# Reshaping a minibinder against ribosomal protein uL13

The binder covers a largely helical surface of its target, large ribosomal subunit protein uL13, where aromatic and aliphatic side chains lie among charged groups and polar loops. It is a minibinder of 79 residues that meets this surface with two helices.

Target sequence: MASQETVVRTDRPIVVDATNHIAGRLSSNVAKLLKQGHRVSIVNCEKIMYSGTRSNLIKEYREFLEINSIINPKHGPVHYRRPDTIITKMIRQMLPYDRKPSGKESIKRLRAYIGSPKELKSLEKIQFEKAKIKKSPSNYTTMGELCRVIGWTE

Starting binder sequence: SEHEAELLRLEGALDFATMKYDLWATLFSGFMDLVRADEDASDDQKRENRRKAREMQARIREKKRDMERRMREVEELRQ

Predicted starting complex, target first:
């Protein structure tokens, strides 16, 4: 009575190349796909853009540190210094995980990567054109640049 | 057009305000992870951590209100 046919359907993830996407707008689009039931993999998270200059972003980070009186980067929150972790947190905040089991299941379908892992390199990648920067890159700061300021080591 | 240029400017301001809120929320979540992981914290350390958390949350609420204001400005112009 052994069946040789094992139907293993692994839905391929929608692979998003995050390069040049504004963080908040990217997060909204990915959250929408997750709510619709899709699996989403985000690659190149270090190339996600924050609106604002490097000096403005550093100022915001220093304001936060002043409350905590932490000057040494080694004492900051380690898990939230990486681009992939930050974008995951931003997306999680846009899901109804506190009120619905569907929100909790949605975040499980998300994977985020620094760079592009080997297993995803051959897959077609999408971008959200309306979520991409519209001005010169010099008006933005990459998530990688910010994370390095706050203690991320590759 | 002037309308399109103004919308682009307001959308940029919204993106910046959203970035500030998201950055602070992320950093605060990391702070709370550290607080929760410190099983040996003294009563004094716990009180100080709660005080810091309340101040961080107050500033996060401020940034959220700014973001929401910018959202309304953009929505009004799009109509």
């Amino acid at each position: 009575m052994a069946s040789q046919e094992t139907v293993v359907r692994t839905d391929r993830p929608i692979v998003v190349d995050a390069t040049n996407h504004i963080a908040g707008r990217l997060s909204s689009n990915v959250a929408k796909l997750l709510k619709q039931g899709h699996r989403v993999s985000i690659v190149n998270c270090e190339k996600i853009m924050y609106s604002g200059t490097r000096s403005n972003l550093i100022k915001e980070y220093r304001e936060f540190l002043e409350i905590n009186s932490i000057i040494n980067p080694k004492h900051g929150p380690v898990h939230y210094r990486r681009p992939d972790t930050i974008i995951t947190k931003m997306i999680r905040q846009m899901l109804p995980y506190d009120r619905k089991p569907s929100g909790k299941e949605s975040i499980k379908r998300l994977r985020a990567y620094i760079g592009s892992p080997k297993e995803l390199k051959s897959l077609e990648k999408i971008q959200f054109e309306k979520a991409k920067i519209k001005k010169s890159p010099s008006n933005y700061t990459t998530m990688g640049e910010l994370c390095r300021v706050i203690g991320w080591t590759e | 057009s002037e309308h399109e240029a103004e919308l682009l400017r307001l959308e940029g301001a919204l993106d910046f305000a959203t970035m500030k809120y998201d950055l602070w929320a992320t950093l605060f979540s990391g702070f709370m992870d550290l607080v929760r992981a410190d099983e040996d914290a003294s009563d004094d350390q716990k009180r100080e951590n709660r005080r810091k958390a309340r101040e961080m949350q107050a500033r996060i609420r401020e940034k959220k209100r700014d973001m929401e204001r910018r959202m309304r400005e953009v929505e009004e112009l799009r109509q």

Binder helix 1 runs from target I22 and S51, across L57, E60 and F64, to Y80, while helix 2 leans mainly on target I67. All structures and binding outcomes here are computed rather than measured. Each mutant is built on, and compared with, the template, meaning the best design so far.

## 1. G12D and D22T

On this prediction, G12D with D22T would make binding stronger. In helix 1, glycine 12 only grazes target S51, whereas aspartate hydrogen-bonds to it and forms a salt bridge with target K135. Threonine 22 keeps the contact with target M90 and adds a hydrogen bond to Q93, while removing a charge beside that nonpolar methionine. Binder D15 also trades its salt bridge with target R25 for hydrogen bonds to S51 and the G24 backbone. Either edit could be responsible, and both enter the template.

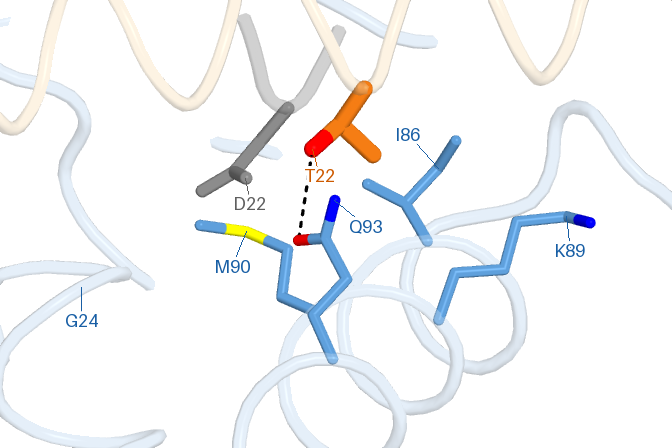
D22T near target M90 and Q93, with the old side chain gray, the new one orange and target residues blue. In every panel, a dashed line is a polar contact in that particular model; the text counts only contacts that most of the models share.

## 2. F31L and E55D

Together, F31L and E55D make predicted binding much weaker. Leucine 31 still meets target N68 and adds I71. On helix 2, however, the shorter aspartate 55 no longer reaches target I67, and binder K52 loses that contact too. Uncovering this hydrophobic side chain may be the cost. The template stands.

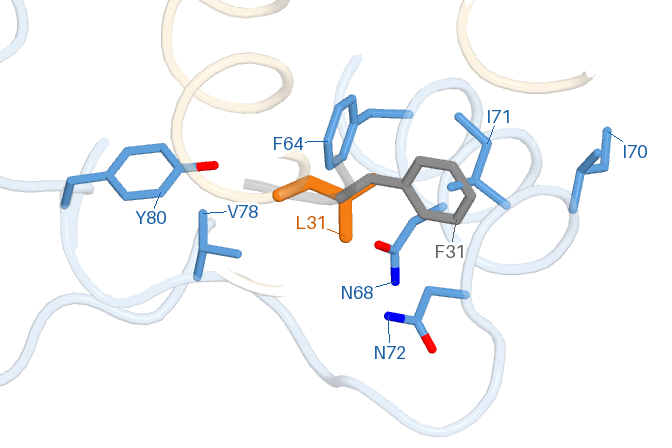
F31L beside target N68 and I71.

## 3. E11Y, L27W and D33W

With E11Y, L27W and D33W, the binder is expected to hold the target about as strongly. Tryptophan 27 extends beyond target Y61 and F64 to L57, E60 and I150, and tryptophan 33 brings an idle position against target G76, P77 and Y80. Tyrosine 11 stays beside target R25 but gives up the salt bridge. The broader coverage brings no net gain, and none of these edits is kept.

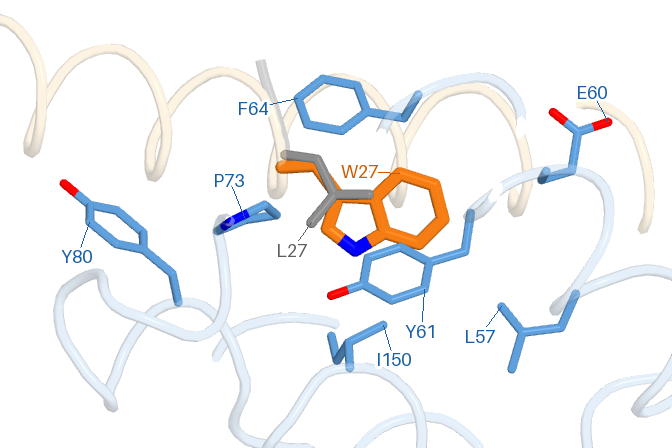
L27W among target L57, Y61, F64 and I150.

## 4. M19F, K20D and E55Q

Grafting M19F, K20D and E55Q onto the template greatly loosens its modelled grip. Phenylalanine 19 occupies much the same hydrophobic patch as methionine, exchanging target M90 for L57, and glutamine 55 retains target I67. Aspartate 20 replaces a positive charge beside target E60 with a negative one. That repulsion is a plausible cause, although the rigid ring at 19 may contribute. The edits are dropped.

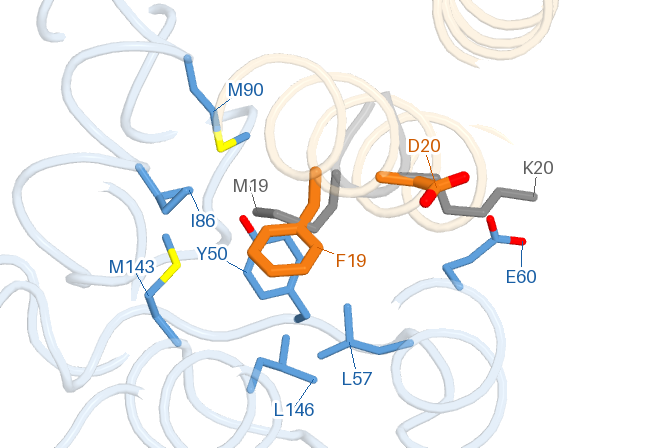
M19F and K20D with target Y50, L57, E60 and M90.

## 5. D15M and K63H

The D15M and K63H mutant is predicted to be far less able to bind. Methionine 15 touches target G24, Y50 and M90 but cannot reproduce aspartate's hydrogen bonds to G24 and S51. Histidine 63 merely brushes target E60, where lysine makes a salt bridge. Both edits remove polar pairings, which probably explains the loss, and neither is kept.

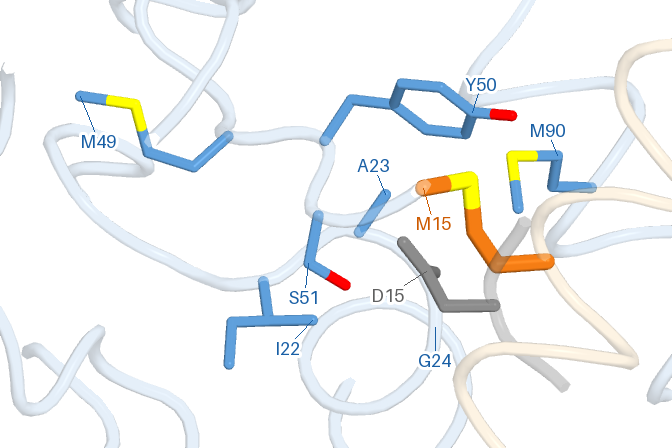
D15M near target G24, Y50 and S51.

## 6. W24K, G30R and D33K

By this calculation, W24K, G30R and D33K would make binding much weaker. In the template, binder W24 hydrogen-bonds to target E60 and lies against E63, F64 and I67, while binder positions 30 and 33 contribute little contact. The mutant cannot be placed reliably on the target, so its contacts offer no explanation, though losing the large ring is a reasonable suspect. The template is unchanged.

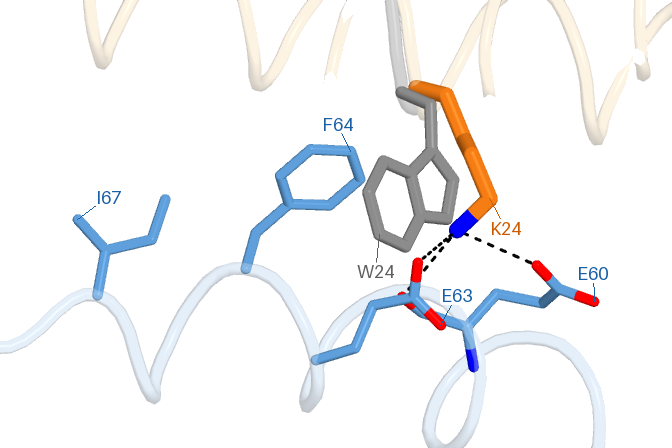
W24K with target E60, E63, F64 and I67.

## 7. L27S, E55P and M56A

L27S, E55P and M56A make computed binding far weaker. Serine 27 keeps target F64 but loses Y61. Alanine 56 scarcely reaches target I67, where methionine spans F64, I67 and N68. Proline 55 loses target I67 and may also distort helix 2. The set seems to strip away too much nonpolar contact and is discarded.

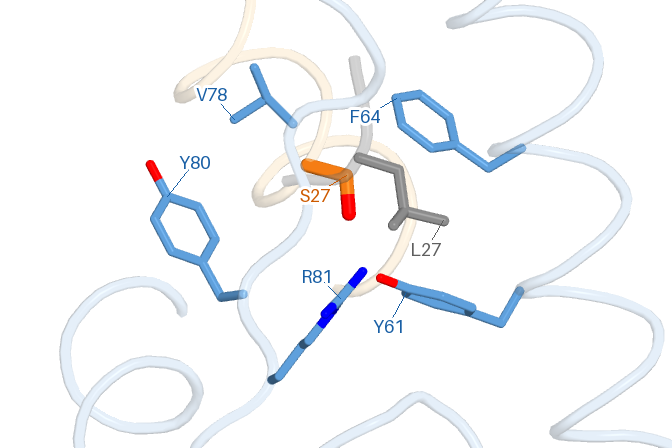
L27S beside target Y61 and F64.

## 8. T22V, L23I and W24K

If the binder takes T22V, L23I and W24K, it is predicted to bind less strongly. Valine 22 gains target I86 and K89 but lacks the hydroxyl that bonds to Q93. Isoleucine 23 shifts from target I150 to Y61 and L146. Lysine 24 pairs with target E60 and touches F64, yet leaves E63 and I67, suggesting that a salt bridge is a poor substitute for tryptophan's broad face. The template stays.

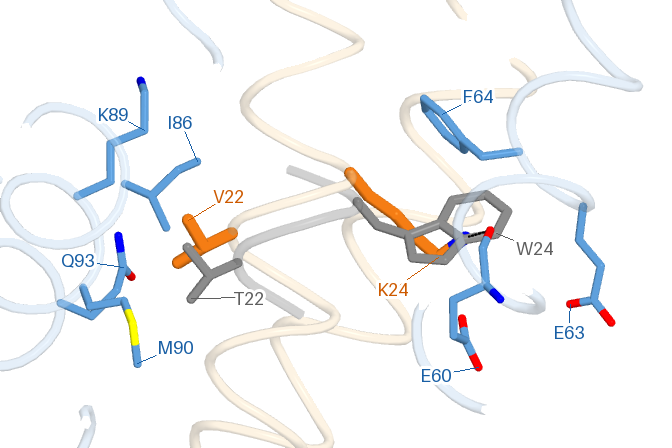
W24K and T22V with target E60, F64, M90 and Q93.

## 9. D12G, F16E and R59A

Adding D12G, F16E and R59A to the template leaves its predicted grip about the same. Glycine 12 surrenders the bonds to target S51 and K135, and alanine 59 loses target I67. Glutamate 16 replaces ring contacts at target Y50, G52 and N56 with a hydrogen bond to N56, while binder K20 gains a salt bridge to target E60. Gains and losses may cancel, and the edits are not carried forward.

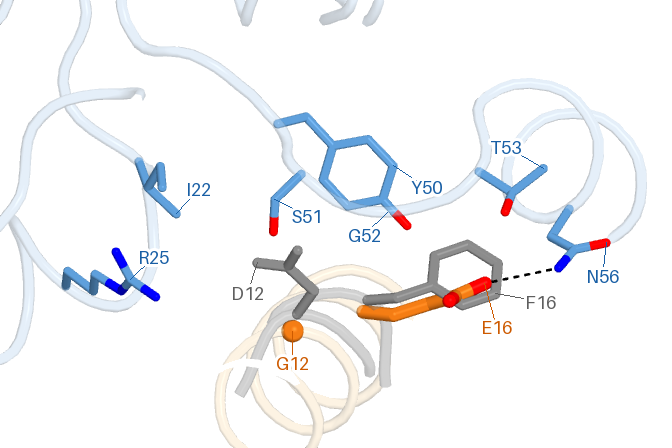
F16E and D12G near target Y50, S51 and N56.

## 10. E11L, F16D and D38N

The E11L, F16D and D38N mutant is predicted to be better able to bind. Where phenylalanine 16 only rests on the surface, aspartate hydrogen-bonds to target Y50 and N56, and binder K20 now bonds to N56 as well. Leucine 11 forfeits the salt bridge to target R25, binder D12 leaves target S51 and K135, and loop position 38 has no stable contact either way. The new polar network is the likeliest benefit, though no mutant isolates it. All three edits join the template.

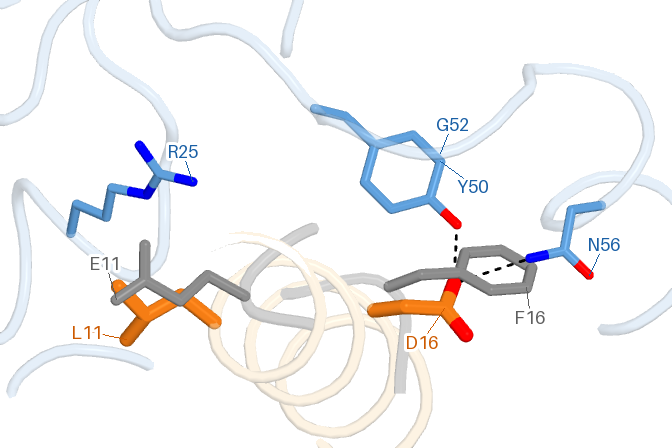
F16D and E11L with target R25, Y50 and N56.

## 11. K20Q and W24R

On this prediction, K20Q and W24R would weaken binding sharply. Glutamine 20 moves from target N56 and E60 to L57, and binder D16 also loses its bond to N56. Arginine 24 forms a salt bridge with target E60 and keeps F64, but abandons E63 and I67. Both the disrupted network and the missing ring may matter. Neither edit is retained.

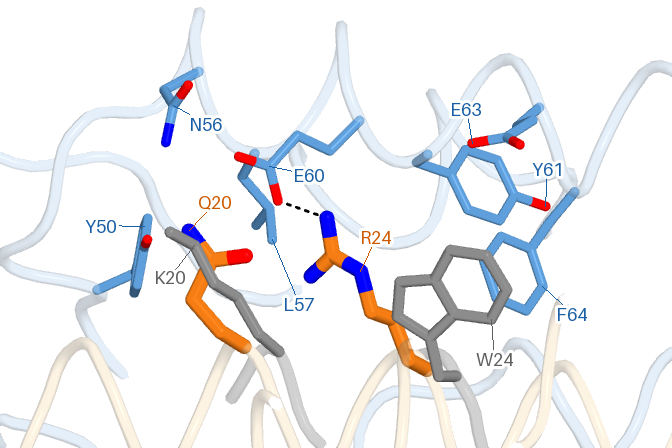
W24R and K20Q near target N56, L57, E60 and F64.

## 12. D16L, Y21L and L27V

D16L, Y21L and L27V make modelled binding much weaker. Leucine 21 still meets target Q93, and valine 27 still meets target Y61 and F64. The clearest change is at 16, where leucine cannot hydrogen-bond to target Y50 or N56 and only skims them. This fits a preference for a polar group there. The template is kept as it is.

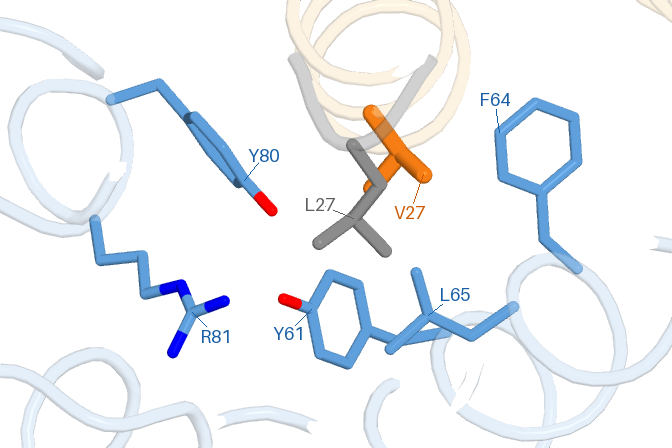
L27V beside target Y61 and F64.

## 13. D15L and M19K

Given D15L and M19K, the binder is expected to bind far less strongly. No dependable arrangement of the complex emerges, so only the old contacts offer clues. Leucine 15 removes the group that bonds to target G24 and S51, and lysine 19 puts a charge where methionine nestles among target Y50, L57, M90 and M143. Both edits are set aside.

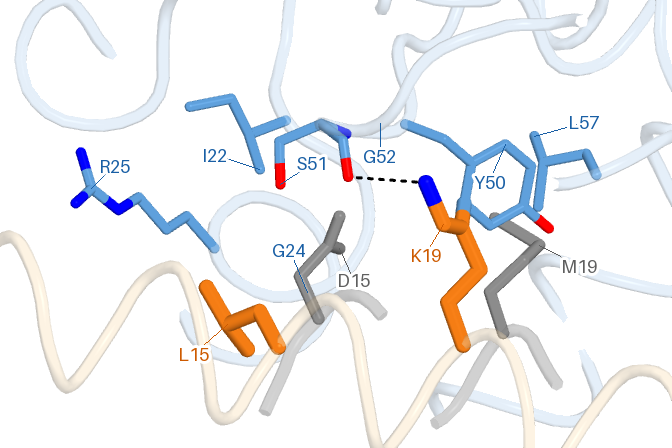
D15L and M19K with target G24, Y50, S51 and L57.

## 14. T22Y, W24K and T26V

Introducing T22Y, W24K and T26V greatly loosens the template's computed grip. Tyrosine 22 leaves target M90 and reaches the Y80 backbone, while valine 26 exchanges target Y80, I86 and K89 for R81. Lysine 24 again pairs with target E60 without covering I67. Binder D15 and D16 also lose hydrogen bonds, to target G24 and N56 respectively, hinting that helix 1 has shifted. Nothing is carried forward.

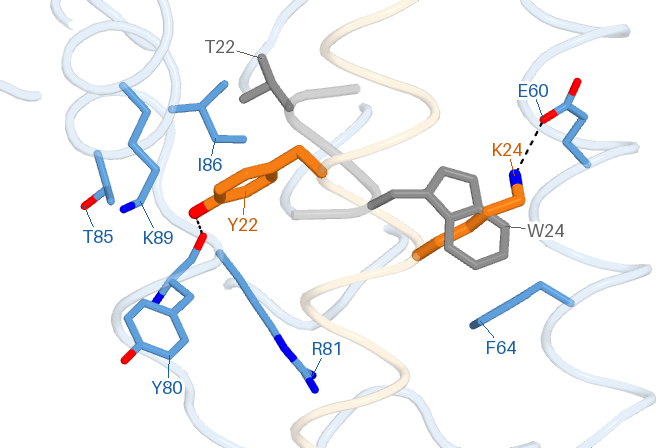
T22Y and W24K with target E60, F64, Y80 and K89.

## 15. L34Y, K52Q and R59H

The L34Y, K52Q and R59H mutant is modelled as about equally able to bind. Tyrosine 34 swaps target G76 and P77 for I71, and glutamine 52 adds a hydrogen bond to the target I67 backbone. Histidine 59 loses the salt bridge to target E63, while binder K20 gains one with target E60. These exchanges appear to balance, and the template remains.

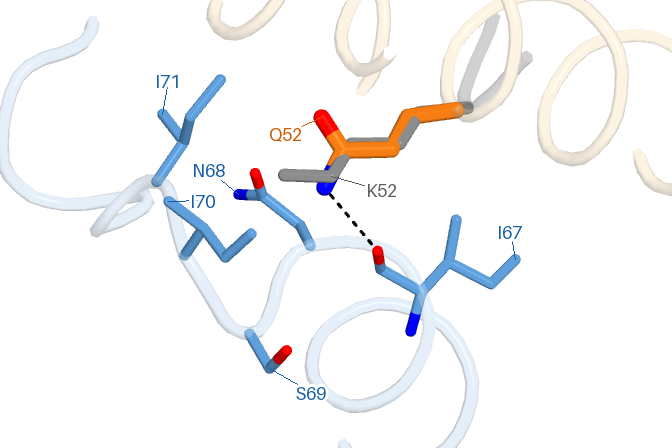
K52Q beside target I67, N68 and I71.

## 16. M19K, Y21S and F28Y

As predicted here, M19K, Y21S and F28Y would make binding far weaker. Lysine 19 turns from target M90 and M143 to pair with E60. Serine 21 hydrogen-bonds to target Q93 instead of resting against it, and tyrosine 28 loses a marginal contact with target F64. Binder D15 and D16 also shed hydrogen bonds. Partly vacating the hydrophobic patch around binder position 19 is the likeliest cause, and the edits are dropped.

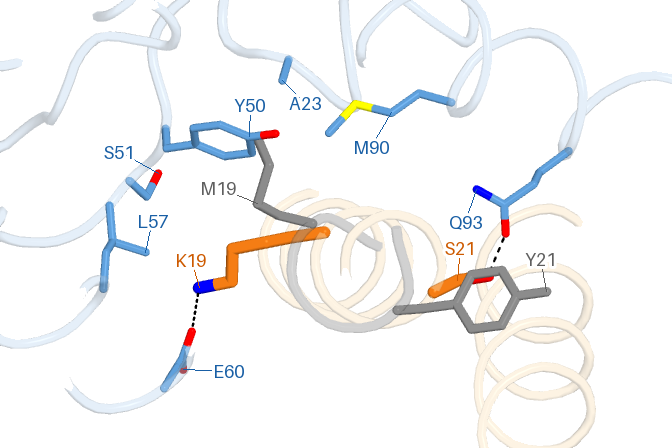
M19K and Y21S with target Y50, E60, M90 and Q93.

## What this target wants from a binder

The best design is mutant 10, which carries E11L, G12D, F16D, D22T and D38N. Its predicted binding is far better than that of the starting design, and its interface is modelled with confidence.

Final binder sequence: SEHEAELLRLLDALDDATMKYTLWATLFSGFMDLVRANEDASDDQKRENRRKAREMQARIREKKRDMERRMREVEELRQ

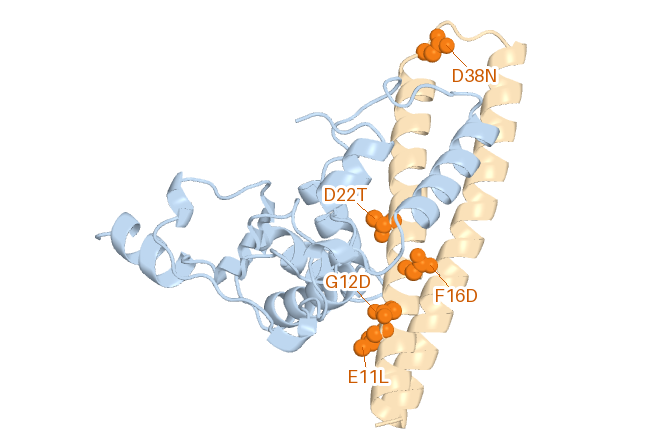
The final complex, with the target pale blue, the binder pale orange and side chains that differ from the start as orange spheres.

Because every mutant combines edits, the preferences of single positions are inferences. Early in helix 1, the predictions favor short hydrogen-bond acceptors: binder D15 for target G24 and S51, and binder D16 for target Y50 and N56. Binder D12 ends up paired with target R25, though it seems less essential.

Through the middle, they favor a flexible hydrophobic methionine at 19, a small neutral threonine at 22, and a broad tryptophan at 24 over target F64 and I67. Position 27 appears to need at least leucine's bulk against target Y61 and F64. Binder K20 and K63 complement target E60, while long side chains at 55 and 56 keep target I67 covered. Binder positions 11, 33, 34, 52 and 59 look more tolerant.

The predictions argue against hydrophobic replacements at 15 or 16, positive charges at 19 or 24, a negative charge at 20, and shortening the side chains at 55 and 56.